Target, a chemotaxis protein from Burkholderiaceae (possibly a single domain): MTAPTKEDFELHLRHLDDRLEATAKLFDERLDSHRKLFDERVSSERALLAQWREAQQKLLDERDVRFGTVLEEFRSEVAAARSESRSIRSEMAEYARSLKIFMVTTAIATVGSIATFNATVLSNMVASFDSGRTLAASLAETASELKQIQNDVTKTRQEVQELVESLRGHPRSNEP

Starting binder, a minibinder of 72 residues: GKSPAEKFIDFLKEIAKLQKKILKLIRKLLKKIKKSIDDPDEDDLKEEIELFAEIIKLVKEMIEVIRDYENP

Here is the predicted structure of the unmutated complex.
């Protein structure tokens, strides 16, 4: 039975050091891979954001054209009202109602777009949630804020629906 | 610099700030329209139009924030 030599002991310590270094490198590689996967998922959100942005831009372009037309017609009627009879006041009131309907329907569309954006983001955040403690806390705070906004959206939709029905007591002048 | 994840979180914080402003103005606009349904007034309509214009301005800002995030 041979006792360990100094050389045997030093070899064991070197192997232990090598194993610890290899374990540390493997741990670092796992962390880096995890971080890269999360970063890639965050980066892939850009296509969904582009779809949302394009839909909003199209909605705004359509509403901007119509809003500009309705607003200019209103301004023209106001400019003419000073010299005209009671029938002009009736036309202005009818026109103001049409403008209010336009503003409310655009507000509905805006609220719906916010709801869609938040639902999409919140769904993707749940799927992507695997970061370190500090980053995870920031994501959780942001998700909570978006969830509160989503609740406000739901309440606003109910109020808007009631208002639209009130305003649509008469047929719309630009029915498709 | 910031990681893509940190940039995304900052982006969402900016979006949430804009969404809060937009919803606040929308509720204010709806409240004013509701009060003026049965008693139309030119000054009330001007205020409603100004609120609406500010809402549209903020939506355009939100679109720009998204565009900047897409193309850093």
């Amino acid at each position: 039975m041979t006792a360990p030599t100094k050389e045997d002991f030093e070899l064991h310590l070197r192997h232990l050091d090598d194993r610890l270094e290899a374990t540390a490198k493997l741990f670092d590689e796992r962390l880096d891979s995890h971080r890269k996967l999360f970063d890639e998922r965050v980066s892939s959100e850009r296509a969904l954001l582009a779809q949302w942005r394009e839909a909003q831009q199209k909605l705004l372009d359509e509403r901007d054209v119509r809003f500009g037309t309705v607003l200019e017609e209103f301004r023209s009627e106001v400019a003419a009202a000073r010299s005209e009879s009671r029938s002009i006041r009736s036309e202005m009131a009818e026109y103001a109602r049409s403008l209010k309907i336009f503003m409310v329907t655009t507000a509905i569309a805006t609220v719906g777009s916010i709801a869609t954006f938040n639902a999409t983001v919140l769904s993707n955040m749940v799927a992507s949630f695997d970061s370190g403690r500090t980053l995870a806390a920031s994501l959780a705070e942001t998700a909570s804020e978006l969830k509160q906004i989503q609740n406000d959206v739901t309440k606003t939709r109910q109020e808007v629906q009631e208002l639209v029905e009130s305003l649509r007591g008469h047929p719309r002048s630009n029915e498709p | 610099g910031k990681s893509p994840a940190e940039k995304f979180i900052d982006f969402l914080k900016e979006i949430a700030k804009l969404q809060k402003k937009i919803l606040k103005l929308i509720r204010k606009l709806l409240k004013k329209i509701k009060k003026s349904i049965d008693d139309p007034d030119e000054d009330d309509l001007k205020e409603e139009i100004e609120l609406f214009a500010e809402i549209i301005k903020l939506v355009k800002e939100m679109i720009e924030v998204i565009r900047d995030y897409e193309n850093p």

The site is a long, mostly helical surface. The binder's first helix runs from near target Phe38 and Leu139, past Phe117 and Ile114, to Leu163. Its second helix returns past target Phe74, Phe67, Leu60 and Trp52. All structures and binding effects here come from computation, and none has been measured. Each step edits the working design, the best binder so far, which is replaced only when predicted affinity rises.

Q: Step 1 is F8Y+I22V+E42M. Binder Phe8 rests on target Val42 and Glu45, binder Ile22 on target Ile114, and binder Glu42 grazes target Val78. What happens?

A: Predicted affinity holds steady, so the starting binder stays. Tyr8 adds a hydrogen bond to target Glu45, Val22 keeps its partner, and Met42 reaches target Phe74. Packing on target Leu99 and Trp52 is lost elsewhere, perhaps offsetting the gains.

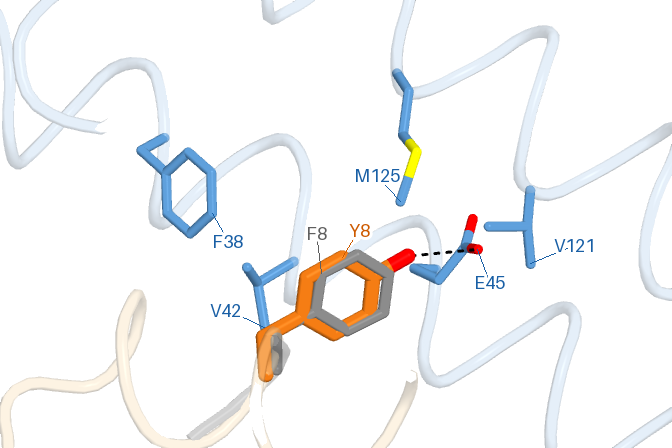
F8Y near target Val42 and Glu45, with the old side chain gray, the new one orange and target residues blue. Here and below, any dashes link polar atoms that lie close in one sampled model; some don't hold up in repeat predictions, and the text doesn't count them.

Q: Step 2 is Q19L. Binder Gln19, in the first helix, lies against target Ile114 and Ile149 and hydrogen-bonds to Asn118. How does leucine fare?

A: Predicted affinity falls, and Gln19 stays. Leucine still meets both isoleucines but cannot make the hydrogen bond, and neighboring binder residues lose contact with target Phe117 and Ile114. The amide probably satisfies a polar partner within otherwise greasy surroundings.

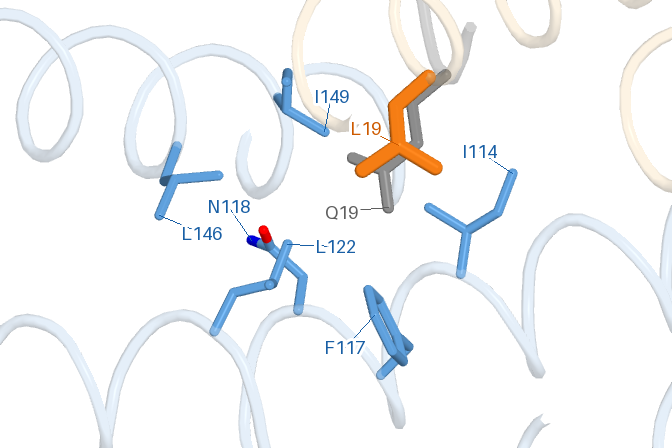
Q19L among target Ile114, Asn118 and Ile149.

Q: Step 3 is E6I+I37V+E70Q. Binder Glu6 skims target Leu135, and the binder's loop residue Ile37 touches target Ser166 and Leu167. Binder Glu70 hydrogen-bonds to the backbone of target Ala50 and forms a salt bridge with Arg53. What is the effect?

A: The computed result is neutral, and nothing is kept. Ile6 remains peripheral, Val37 retains only target Leu167, and Gln70 has no stable partner. The polar links at the binder's tail seem dispensable.

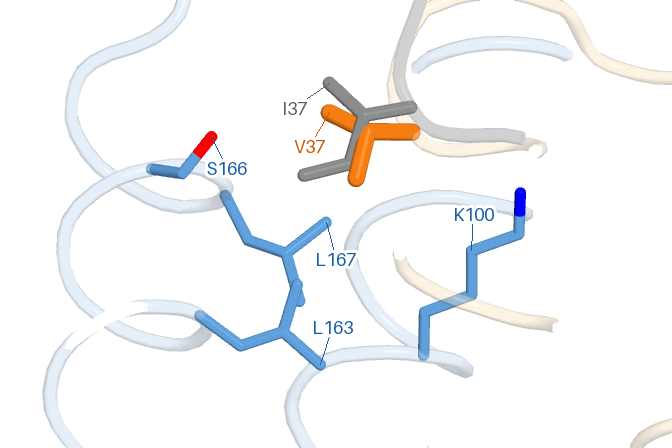
I37V beside target Ser166 and Leu167.

Q: Step 4 is E42L. Binder Glu42, early in the second helix, only brushes target Val78. What does a hydrophobic side chain do here?

A: It leaves predicted affinity about the same and is dropped. Leu42 does settle against target Phe74, Val78 and Met92, but extra packing at this edge apparently adds little.

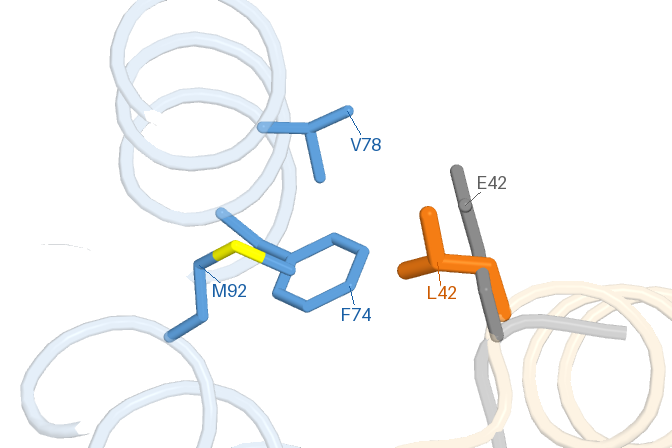
E42L with target Phe74, Val78 and Met92.

Q: Step 5 is L45F+I63D+E70D, all in the second helix. Binder Leu45 sits among target Phe74, Ala96, Leu99 and Lys100. Binder Ile63 lies on target Arg53, Gln56 and Leu60, and binder Glu70 holds target Ala50 and Arg53. What follows?

A: There is no clear predicted change, so the set is discarded. Phe45 keeps leucine's partners, Asp63 retains only target Leu60, and Asp70 makes a backbone hydrogen bond with target Arg46 instead. New salt bridges to target Glu162 and Lys100 may compensate for lost packing.

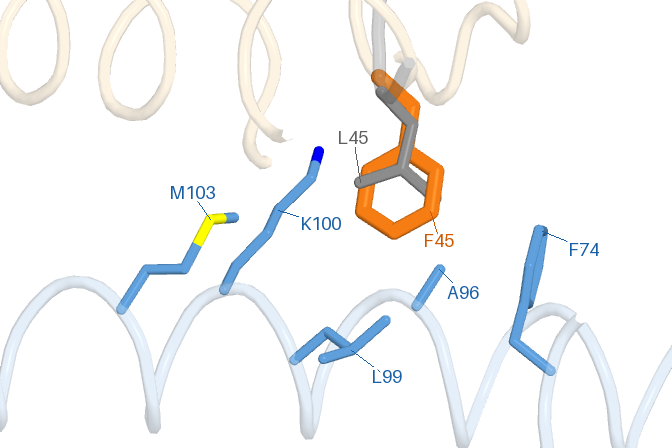
L45F among target Phe74, Ala96, Leu99 and Lys100.

Q: Step 6 is L30T. Binder Leu30, late in the first helix, nestles against target Val104, Val160 and Leu163. How does a smaller, more polar residue do?

A: Predicted affinity rises, and L30T enters the working design. Thr30 itself touches only target Leu163, but binder Leu23 and Ile26 now reach target Thr156, and binder Ile33 trades target Val104 for Leu167. Removing bulk may let the helix seat better.

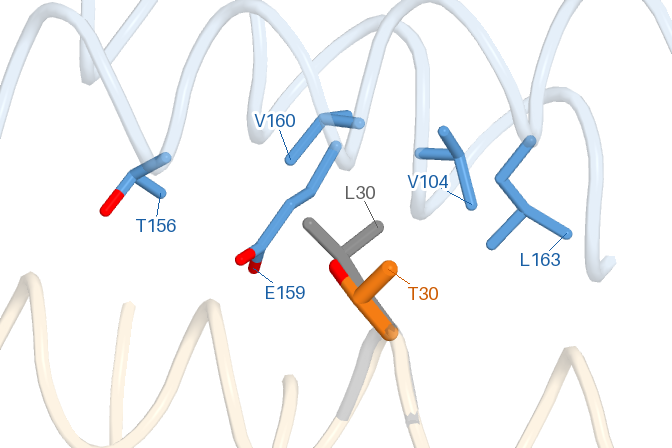
L30T near target Val104, Val160 and Leu163.

Q: Step 7 is K20R+I22M+D44K. Binder Lys20 pairs with target Glu145 and leans on Ile149, binder Ile22 meets target Ile114, and binder Asp44 has no regular partner. Where does this lead?

A: Predicted affinity hardly moves, and the edits are set aside. Arg20 preserves the salt bridge, as expected of another positive side chain. Met22 still touches target Ile114, and Lys44 stays clear of the target.

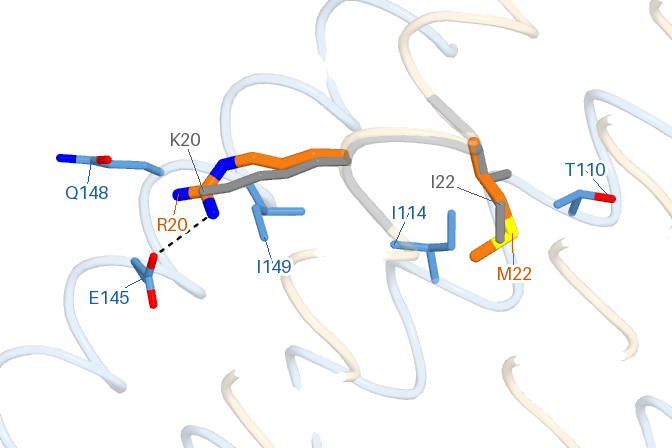
K20R and I22M near target Ile114, Glu145 and Ile149.

Q: Step 8 is P4Y+Q19H+T30W. Binder Pro4 grazes target Asp39 and Val42, binder Gln19 hydrogen-bonds to target Asn118, and binder Thr30 touches target Leu163. How does the trio fare?

A: It is computed to be strongly unfavorable and is rejected. The binder can no longer be placed reliably, so its contacts cannot be read. Tryptophan may crowd a spot where shrinking helped, or histidine may mimic glutamine poorly, but no edit can be singled out.

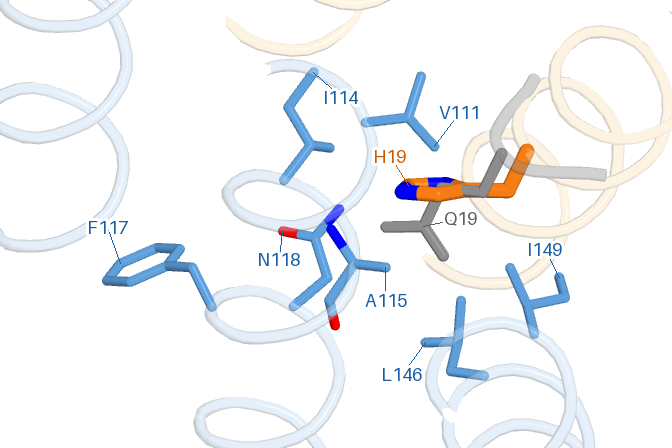
Q19H near target Ile114, Asn118 and Ile149.

Q: Step 9 is A5M+F8Y+I15M, in the first helix. Binder Ala5, Phe8 and Ile15 rest on target Phe38, Glu45 and Phe117, respectively. What is the result?

A: The combination is computed to be favorable, and all of it joins the working design. Met5 and Tyr8 both reach target Leu139, Tyr8 hydrogen-bonds to target Glu45, and Met15 stays on target Phe117. Fuller packing and a polar anchor could explain the gain. Credit remains shared, particularly as F8Y brought no net benefit with other companions in step 1.

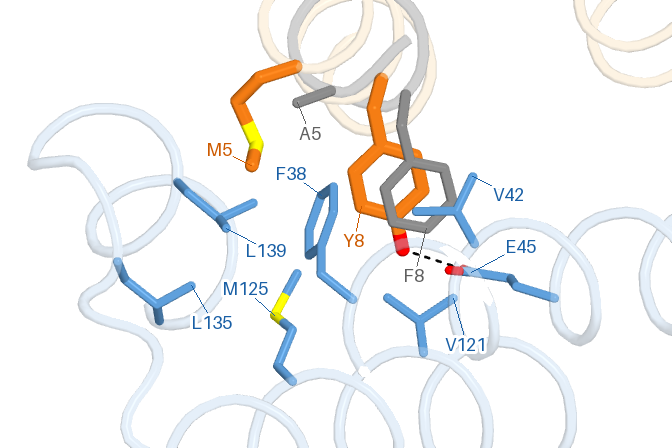
F8Y and A5M near target Phe38, Glu45 and Leu139.

Q: Step 10 is F11M+I26E+K60R. Binder Phe11 spans target Leu49 and Phe117, and binder Ile26 fits among target Ala107, Thr110, Val111 and Thr156. Binder Lys60 forms a salt bridge with target Asp64. What happens?

A: Predicted affinity falls sharply, and none is kept. Met11 scarcely reaches its partners, Glu26 loses target Thr110 and Val111, and Arg60 keeps the bridge. A charge in an uncharged pocket and the missing aromatic ring are both plausible causes.

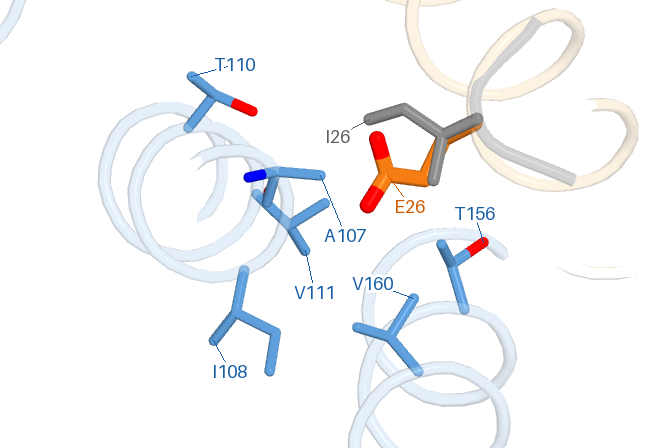
I26E among target Ala107, Thr110, Val111 and Thr156.

Q: Step 11 is K20R+D39S+L51I. Binder Lys20 pairs with target Glu145, the binder's loop residue Asp39 skims target Lys100, and binder Leu51 makes no lasting contact. How do these edits play out?

A: They are neutral in the prediction and are not adopted. Arg20 again maintains the salt bridge, while Ser39 and Ile51 remain marginal. Either positive residue seems to serve at position 20.

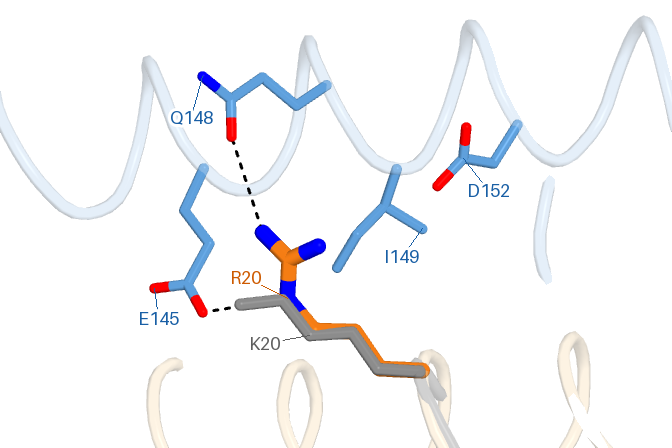
K20R beside target Glu145 and Ile149.

Q: Step 12 is E42P. In the working design, binder Glu42 now forms a salt bridge with target Arg82. What does proline do?

A: Predicted affinity stays level, and Glu42 remains. Pro42 has no steady hold on the target, which suggests the bridge is worth little. Proline is also often tolerated near the start of a helix.

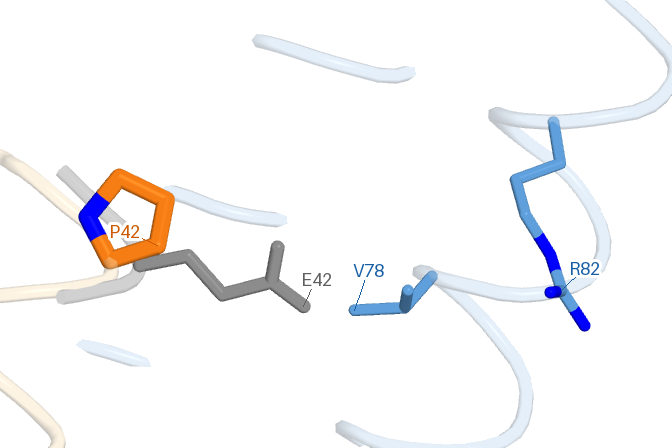
E42P near target Val78 and Arg82.

Q: Step 13 is M62Q. Binder Met62, in the second helix, lies against target Trp52. How does glutamine compare?

A: The two are computed to be about equal, so methionine stays. Gln62 also lies against the tryptophan, and its similar length and flexibility may be all this contact needs.

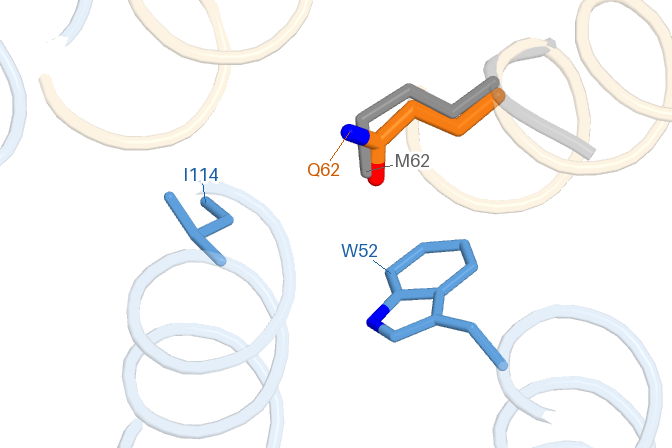
M62Q beside target Trp52 and Ile114.

Q: Step 14 is L23M+R27K+I66F. Binder Leu23 touches target Asp152, Val153 and Thr156, and binder Arg27 pairs with target Asp152 and Glu159. Binder Ile66 sits on target Leu49, Trp52 and Arg53. What is the net effect?

A: Predicted affinity is essentially unchanged, and the set is dropped. Met23 adds target Val111, Lys27 bridges only to target Asp152, and Phe66 loses its footing. The changes may cancel, or each may be minor.

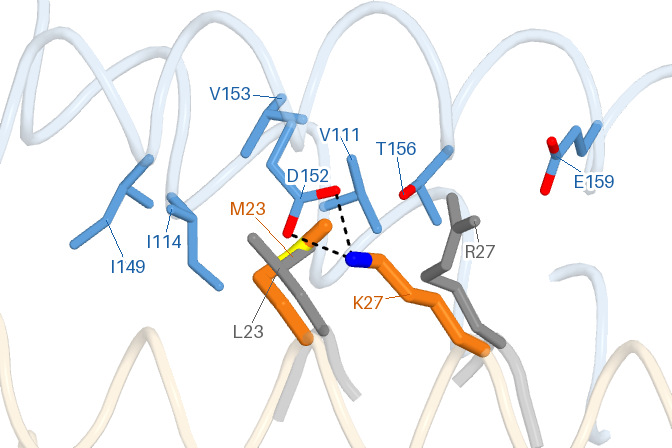
L23M and R27K near target Val111, Asp152, Thr156 and Glu159.

Q: Step 15 is L12F+K20L+D38S. Binder Leu12 fits against target Val121 and Thr142, binder Lys20 pairs with target Glu145, and the binder's loop residue Asp38 hydrogen-bonds to target His170. What follows?

A: A large fall in predicted affinity rules the set out. Phe12 leaves target Thr142 and spreads to Glu45, Phe117 and Met125. Leu20 forfeits the salt bridge, and Ser38 the hydrogen bond. Crowding by the ring, the lost polar links, or both could be responsible.

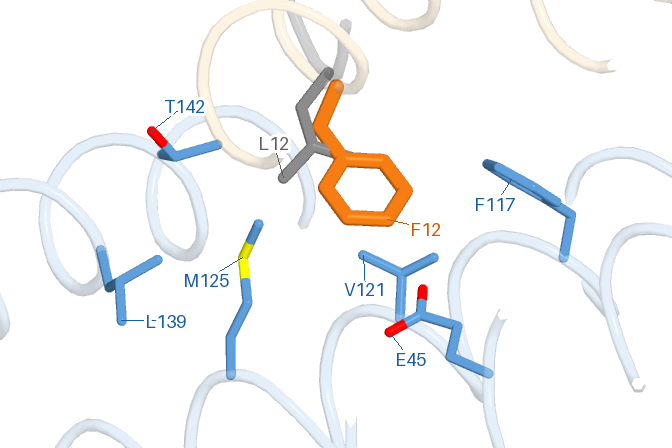
L12F among target Glu45, Phe117, Val121, Met125 and Thr142.

Q: Step 16 is I22M alone. Binder Ile22, midway along the first helix, rests on target Ile114. How does methionine fare?

A: The edit is computed to be unfavorable, and Ile22 stays. Met22 gains target Thr110 while binder Ile26 loses it, and binder Met5 and Tyr8 slip off target Leu139. The longer chain may disturb its neighbor. The contacts do not explain why step 7 tolerated it, though the companion edits and working design differed there.

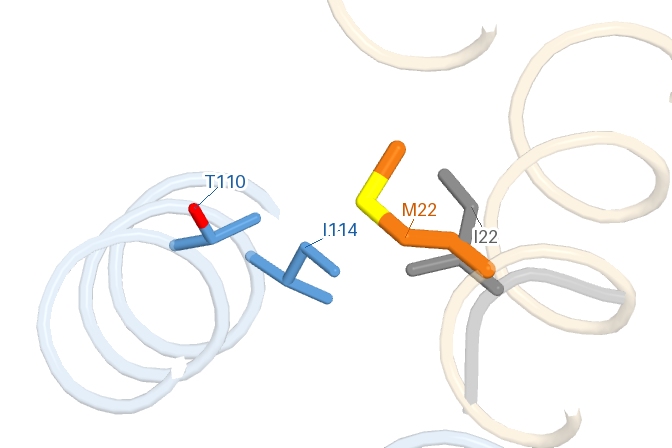
I22M beside target Thr110 and Ile114.

Q: Step 17 is Y8F+L23Y+E48Q. Binder Tyr8 hydrogen-bonds to target Glu45, binder Leu23 lies on target Asp152, Val153 and Thr156, and binder Glu48 grazes target Lys100 and Met103. What is the outcome?

A: Predicted affinity falls steeply, and the edits are discarded. No trustworthy binding arrangement emerges. Earlier designs were placed reliably with Phe8, and Glu48 is peripheral, so suspicion rests on the bulky Tyr23, though it is not tested alone.

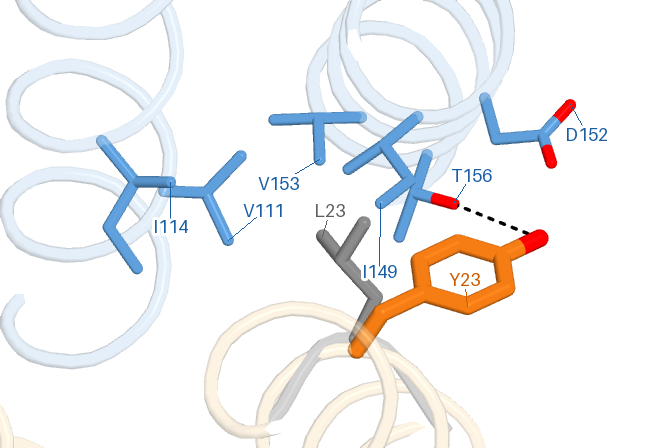
L23Y near target Val111, Asp152, Val153 and Thr156.

Q: Step 18 is I26L. Binder Ile26 sits among target Ala107, Thr110, Val111 and Thr156. What does its isomer do?

A: Leucine is computed to be strongly unfavorable, so Ile26 stays. Leu26 keeps only target Ala107. The pocket seems to require isoleucine's shape, branched next to the backbone, which the glutamate of step 10 also lacks.

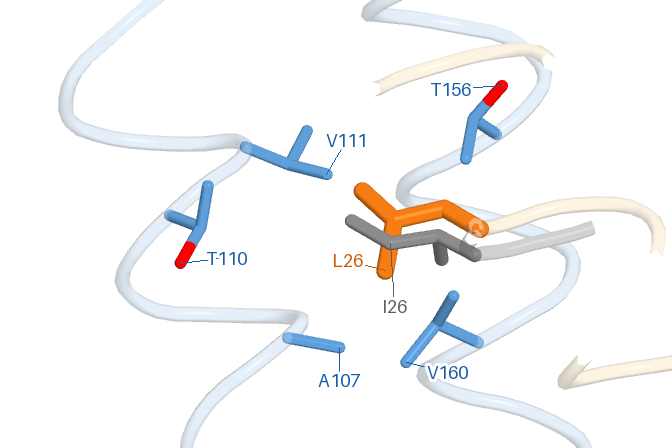
I26L among target Ala107, Thr110, Val111 and Thr156.

The best design overall carries A5M+F8Y+I15M+L30T. Its predicted affinity exceeds that of the start, and its interface is modelled with confidence.

Final binder: GKSPMEKYIDFLKEMAKLQKKILKLIRKLTKKIKKSIDDPDEDDLKEEIELFAEIIKLVKEMIEVIRDYENP

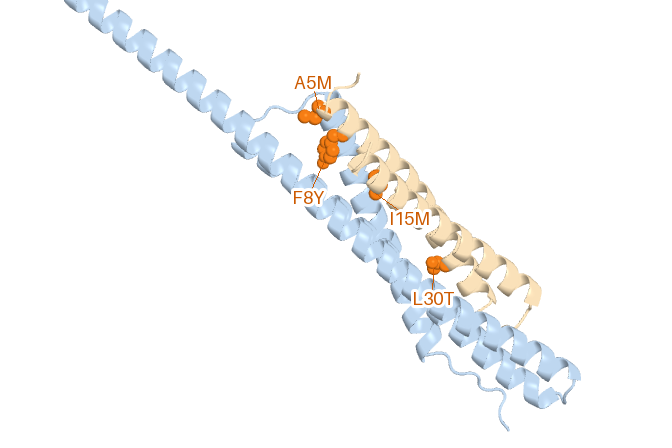
The whole final complex, with the target pale blue, the binder pale orange and the side chains that differ from the start as orange spheres.

The predictions favor a binder whose first helix fits this target closely. The clearest preferences, each seen through a single edit, are binder Ile26 against target Ala107, Thr110, Val111 and Thr156, binder Gln19 bonded to target Asn118, binder Ile22 on target Ile114, and a small Thr30 beside target Leu163. Binder Met5, Tyr8 and Met15 are favored as a group. Combined edits also suggest keeping binder Phe11 and Leu12, a positive residue at 20 facing target Glu145, and leucine or methionine at 23.

The binder's second helix supplies hydrophobic packing through Leu45, Ile49 and Phe52, although the latter two are never varied. Edits at its positions 42, 62 and 70 come with little predicted change.

The predictions argue against leucine at binder position 19 or 26 and methionine at 22. Less certainly, they warn against a charge at 26 and large rings at 12, 23 or 30. Shape and matched polar partners appear to count for more here than added hydrophobic bulk.